# Substitutions in a minibinder against an MHC class I antigen

Target, an MHC class I antigen from Dolichocephalovirinae: MYSGPLRISEGERFALDSYGNGAAYTFRDKTGKESVWMQDDDASAFRETYDALQTLLPSFGPDEILGILWNDHDYGAAASPDADA

Starting minibinder, 87 residues: MRERLERYFDPNSPIFEALYIQVGPFFDETLHEPDPALIREIEEMERTAGPIVRAFLRFLREDAVFFSPRSLRKLIRLARYLARAQQ

Folding the sequences together gives this model.
Amino acid sequence: MYSGPLRISEGERFALDSYGNGAAYTFRDKTGKESVWMQDDDASAFRETYDALQTLLPSFGPDEILGILWNDHDYGAAASPDADA
Amino acid sequence: MRERLERYFDPNSPIFEALYIQVGPFFDETLHEPDPALIREIEEMERTAGPIVRAFLRFLREDAVFFSPRSLRKLIRLARYLARAQQ
């Protein structure tokens, strides 16, 4: 069981929720009604990549940063349909 | 791959660590014949790039053999994002 969620990033299209103080994440495409659950080592790898993008691109908004992760880092390829969509 | 990136960036800078993290998943120990079209694109971008973006583009051009064409396209896109962020 993880505590949460805590919404740590959100734009018009994408949202990112943290559980258990970063032990897991849900990365959601609100428009496509899909999400990716990541935990343990996958969560750590995701967060490292996310933080690195923010360091490189500090002026980019949430949809731009999360869009790069979803499309260029292929997190969207692992997405499943939202259960109540 | 860390050692190759150190040729272009100060390893103690935050930019280095962030680039290393971004590039690492795309690095492939299998060597790839560089796509001439992608190399030409990198060269064109280098002509007008600021210092940080130019250094990254030089890394991509000189070490292109370590990236599949798909990965190299994604890294070129990262270079375009960096250029925009430096504006």
């Amino acid at each position: 069981m993880y505590s949460g969620p805590l919404r740590i990033s959100e734009g018009e299209r994408f949202a990112l929720d943290s559980y258990g103080n970063g032990a897991a994440y849900t990365f959601r495409d609100k428009t496509g009604k899909e999400s990716v659950w990541m935990q343990d080592d996958d969560a750590s790898a995701f967060r490292e990549t996310y933080d690195a993008l923010q360091t490189l691109l500090p002026s980019f908004g949430p949809d731009e940063i999360l869009g790069i992760l979803w499309n260029d880092h292929d997190y969207g390829a692992a997405a499943s349909p939202d259960a109540d969509a | 791959m860390r050692e190759r990136l150190e040729r272009y960036f100060d390893p103690n800078s935050p930019i280095f660590e962030a680039l290393y993290i971004q590039v690492g998943p795309f690095f492939d120990e299998t060597l790839h014949e560089p796509d001439p079209a992608l190399i030409r694109e990198i060269e064109e971008m280098e002509r007008t790039a600021g210092p940080i973006v130019r250094a990254f583009l030089r890394f991509l051009r000189e070490d292109a053999v370590f990236f599949s064409p798909r990965s190299l396209r994604k890294l070129i896109r990262l270079a375009r994002y960096l250029a925009r962020a430096q504006q």

The site is largely helical. Target residues A52, L53, L56, L57, F60 and I68 form a nonpolar surface, accompanied by H73 and the acidic E48, E64, D72 and D74. The binder meets it with helices 2 and 5.

All structures and effects described here are computed predictions, unverified by measurement. Each trial modifies the best design so far, called the parent.

## 1. L78I

L78I is predicted to impair binding. In helix 5, leucine grazes target L53 and L56, whereas isoleucine grazes target H73. Binder K74 gains a hydrogen bond to the backbone of target N71, but binder Q22 and R77 lose packing against target A52 and D72, respectively. The β-branched side chain may shift how the helices sit.

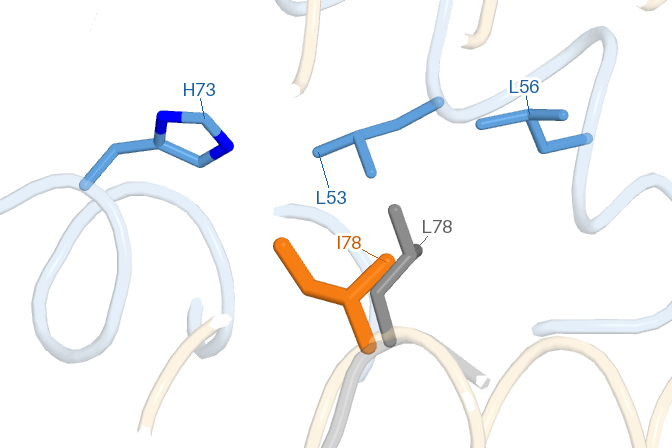
L78I beside target L53, L56 and H73, with the old side chain gray, the new one orange and target residues blue. Each close-up shows one of several predicted models, with close polar atoms joined by dashes; the description keeps to bonds found in a majority of the models.

## 2. L31P

The L31P variant is expected to associate with the target more readily than the parent. Neither residue makes lasting target contact from this loop position, so contacts do not explain the gain, although proline may stiffen the loop. L31P is carried forward.

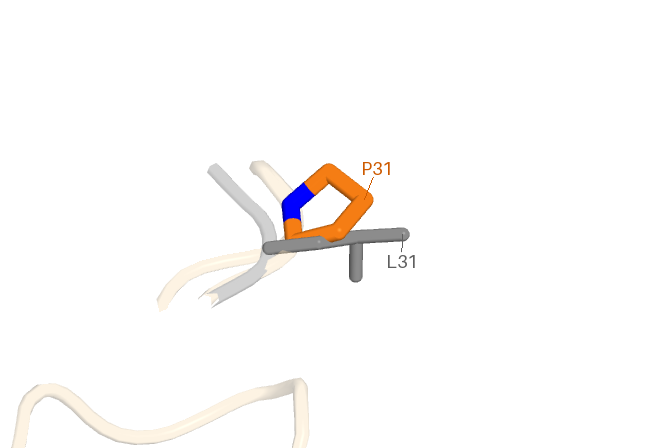
L31P, with no target residue near enough to show.

## 3. I15E

Computed binding after I15E is about the same. Isoleucine in helix 2 rests against target L56, which glutamate only brushes, and binder Q22 also loses its contact with that leucine. This packing appears dispensable, but the parent is retained.

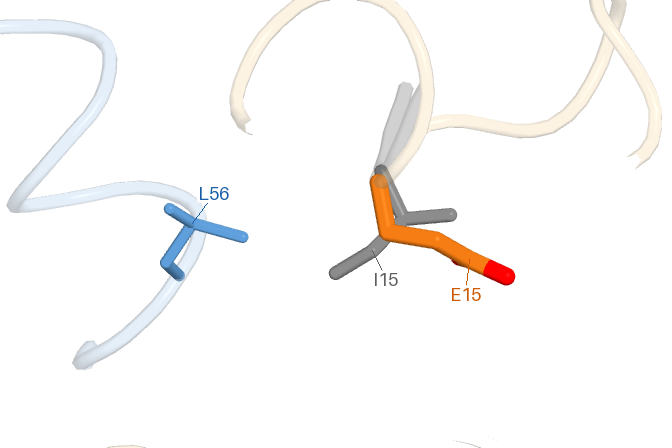
I15E beside target L56.

## 4. L82W

Under L82W, the modelled interface becomes much weaker. Leucine in helix 5 lies against target L56. Tryptophan keeps that contact, hydrogen-bonds to the same residue's backbone and reaches target L57. Elsewhere, binder A85 gains contact with target F60, while binder Q22 loses target L56. The contacts do not explain so large a loss; the bulky indole may crowd the interface.

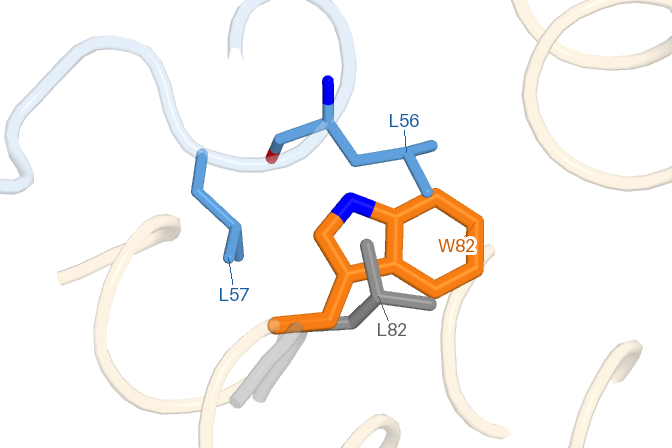
L82W beside target L56 and L57.

## 5. K74H

The prediction for K74H is a loss in affinity. From helix 5, lysine forms a salt bridge with target D74, lies against target D72 and hydrogen-bonds to its backbone. Histidine keeps only the packing, probably because it is shorter and mostly uncharged.

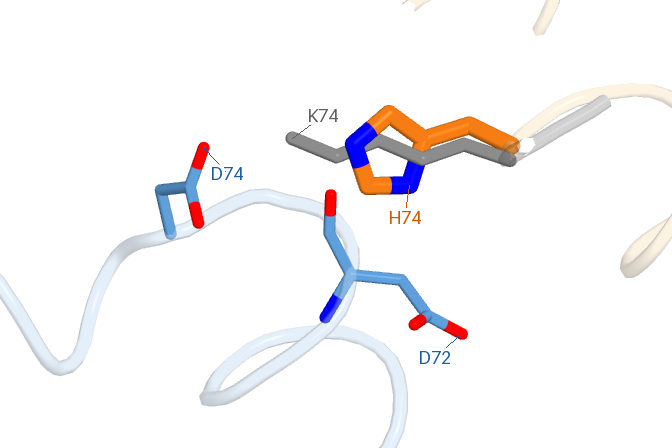
K74H beside target D72 and D74.

## 6. M45F

Relative to the parent, M45F leaves the predicted interaction essentially unchanged. The position lies in helix 3, where neither side chain steadily engages the target. The substitution is not kept.

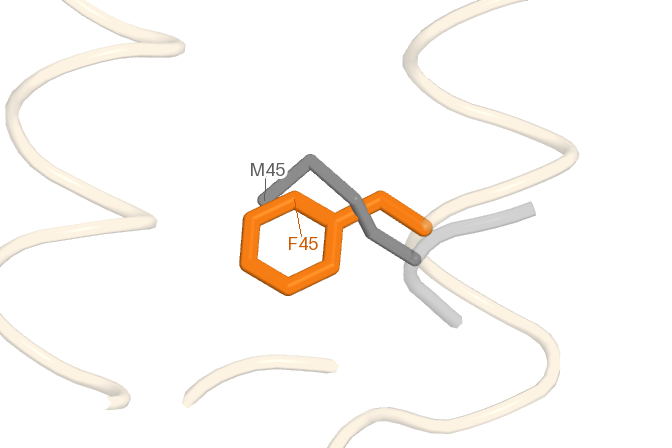
M45F, with no target residue near enough to show.

## 7. K74R and R77L

Together, K74R and R77L impair computed binding. Arginine at binder position 74 reproduces the lysine's contacts. One turn along helix 5, leucine gives up the salt bridge from R77 to target D72 and scarcely reaches that residue. The lost charge pair is a plausible cause, though this trial alone cannot separate the substitutions.

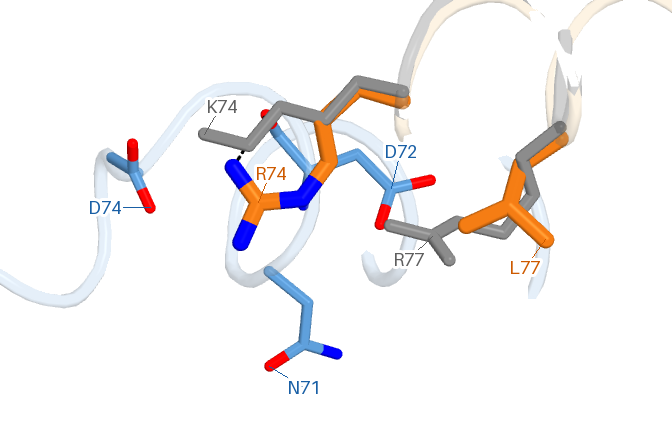
K74R and R77L beside target N71, D72 and D74.

## 8. L19I and R77G

The variant carrying L19I and R77G is expected to associate less readily than the parent. Position 19 in helix 2 still contacts target L56, but glycine at 77 loses both the packing and the salt bridge with target D72. Glycine may also destabilize helix 5, and a contribution from L19I cannot be excluded.

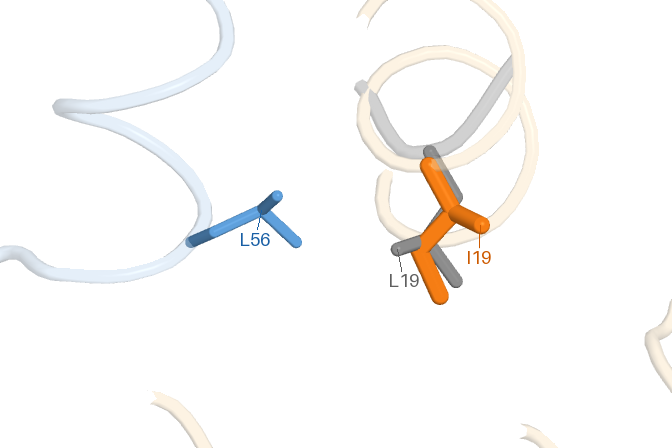
L19I beside target L56.

## 9. Q22H and R77E

Predicted binding after Q22H and R77E is far weaker. In the parent, Q22 of helix 2 lies against target A52, L53 and L56 and hydrogen-bonds to target H73 and the T49 backbone, while binder R77 pairs with target D72. The variant cannot be placed reliably on the target, so its contacts are unknown. Glutamate might repel target D72, but either substitution could be responsible.

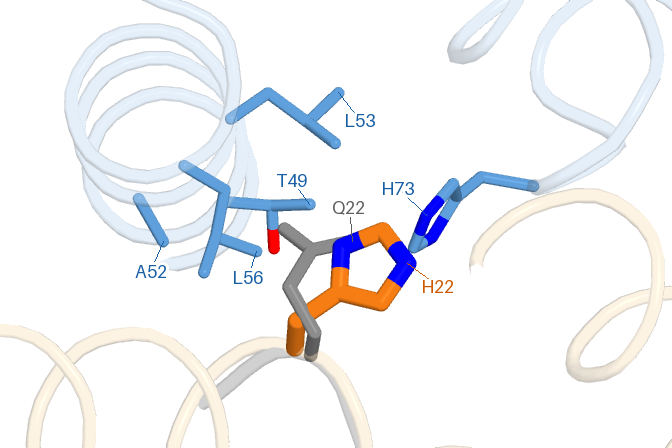
Q22H with target T49, A52, L53, L56 and H73.

## 10. K74M

Under K74M, the interface is predicted to weaken. Methionine preserves packing against target D72 but loses the backbone hydrogen bond there and the salt bridge to target D74. As with histidine, packing alone appears insufficient, even from a long, flexible side chain.

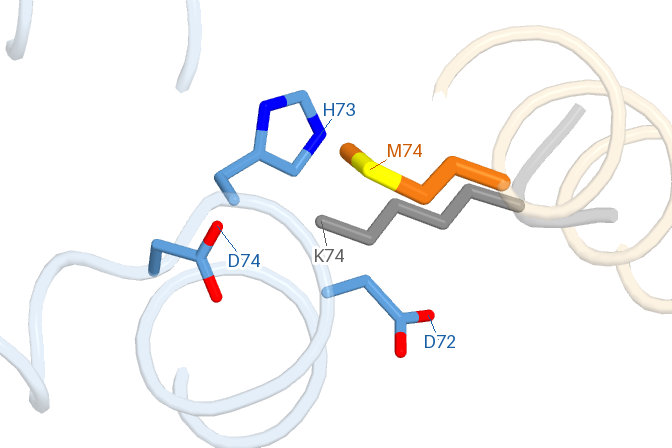
K74M beside target D72, H73 and D74.

## 11. I21R

For I21R, a loss in affinity is expected. Isoleucine in helix 2 sits against target E48 and A52, whereas arginine only skims them and forms no salt bridge with the glutamate. Compact nonpolar packing seems more useful here than an opposite charge.

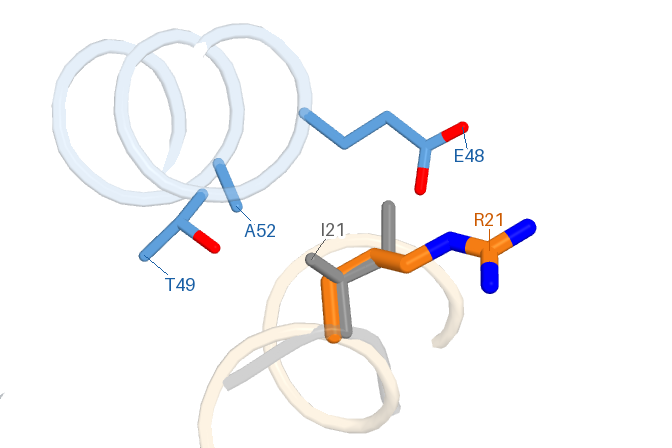
I21R beside target E48, T49 and A52.

## 12. R84Y

Relative to the parent, R84Y weakens the modelled interaction. Arginine near the end of helix 5 lies against target F60 and forms a salt bridge with target E64. Tyrosine retains only the packing, suggesting that the charge pair contributes.

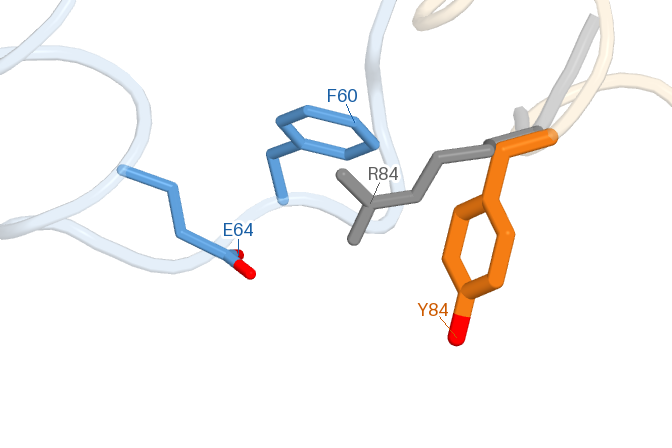
R84Y beside target F60 and E64.

## 13. K74R

In predicted binding, the K74R variant is essentially unchanged. Arginine maintains the packing and backbone hydrogen bond at target D72 and the salt bridge to target D74. Either long cation therefore appears to serve, which points to R77L as the likely source of the loss in trial 7. The parent keeps its lysine.

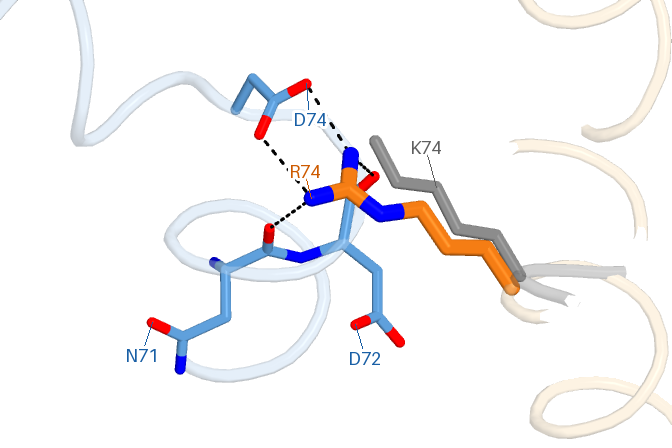
K74R beside target N71, D72 and D74.

## 14. I21Y and F26M

With I21Y and F26M, the binder is expected to associate far less readily than the parent. Tyrosine at 21 keeps contact with target E48 but loses A52, and methionine at 26 hardly reaches target H73, against which phenylalanine rests. Helix 2 thus loses packing in two places, and the share of each is unresolved.

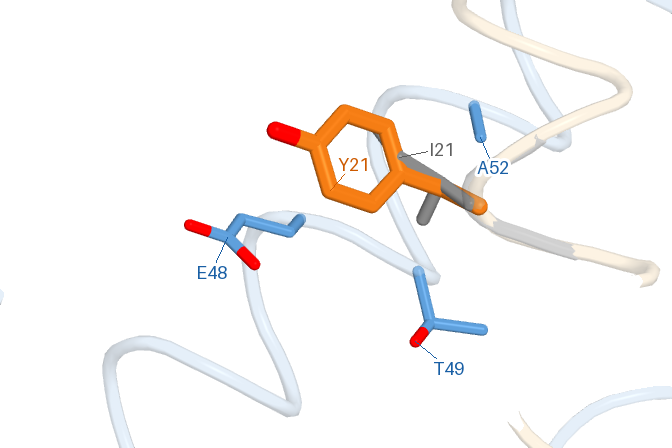
I21Y beside target E48, T49 and A52.

## 15. P14W and Y81V

Computed binding after P14W and Y81V is weaker. In helix 2, tryptophan settles against target T55, which proline only grazes. In helix 5, valine retains the tyrosine's contacts with target L57 and F60 but not I68. Losing the ring's reach may outweigh the added packing, although neither substitution is tested alone.

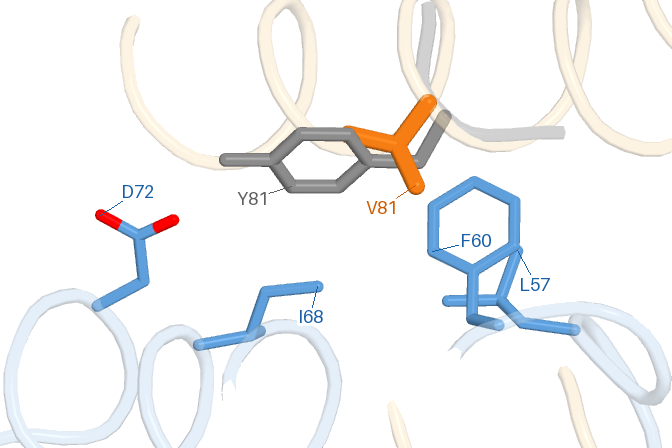
Y81V beside target L57, F60, I68 and D72.

## 16. Q22Y and H32Y

Under Q22Y and H32Y, the modelled interface becomes stronger. Tyrosine at 22 gives up the glutamine's contacts with target T49, A52 and L56. It lies against target L53, I68 and H73, and its backbone hydrogen-bonds to that histidine. Binder P25 also gains packing against target H73. Loop position 32 has no lasting target contact before or after. The new aromatic packing is a plausible explanation, but H32Y may contribute, as the neighboring L31P does without contact. Both substitutions are kept.

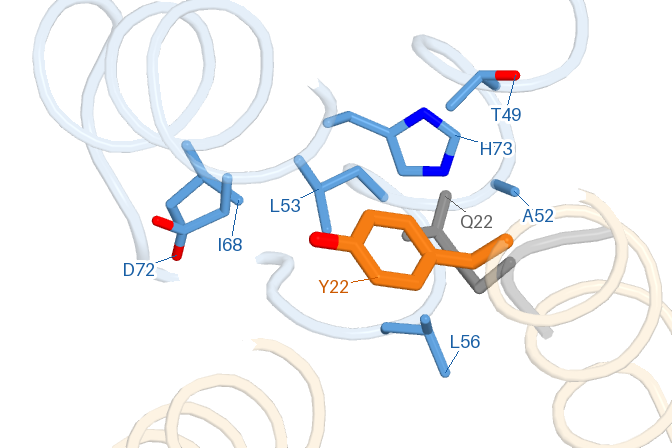
Q22Y beside target T49, A52, L53, L56, I68, D72 and H73.

## Final design

The best design carries L31P, Q22Y and H32Y. It is predicted to bind far better than the starting design, and its interface is modelled with confidence.

Final sequence: MRERLERYFDPNSPIFEALYIYVGPFFDETPYEPDPALIREIEEMERTAGPIVRAFLRFLREDAVFFSPRSLRKLIRLARYLARAQQ

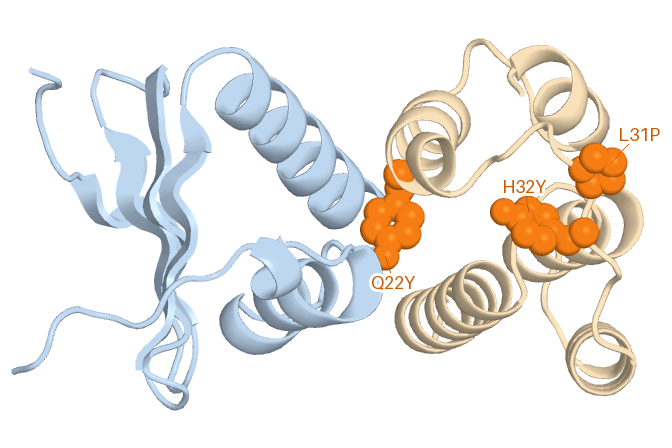
The final complex, with the target pale blue, the binder pale orange and the side chains changed by L31P, Q22Y and H32Y as orange spheres.

## What the target wants from a binder

The predictions favor nonpolar packing flanked by positive charge. Binder I15, A18, L19, L78 and L82 gather around target L56, and binder I21 covers target E48 and A52. Leucine is preferred to the alternatives tried at 78 and 82, while position 15 tolerates glutamate. Binder Y22 and F26 meet target H73, and binder Y81 spans target L57, F60 and I68, although support for these aromatic rings comes only from paired substitutions. Away from the interface, proline is favored at binder position 31.

The target's acids are best matched by long cations on helix 5: lysine or arginine at 74 for target D74, arginine at 77 for target D72, and arginine at 84 for target E64. Binder R70 also pairs with target D74 but is untested.

The predictions disfavor removing the charge at binder positions 74, 84 and probably 77, as well as placing arginine at 21, isoleucine at 78 or, especially, tryptophan at 82.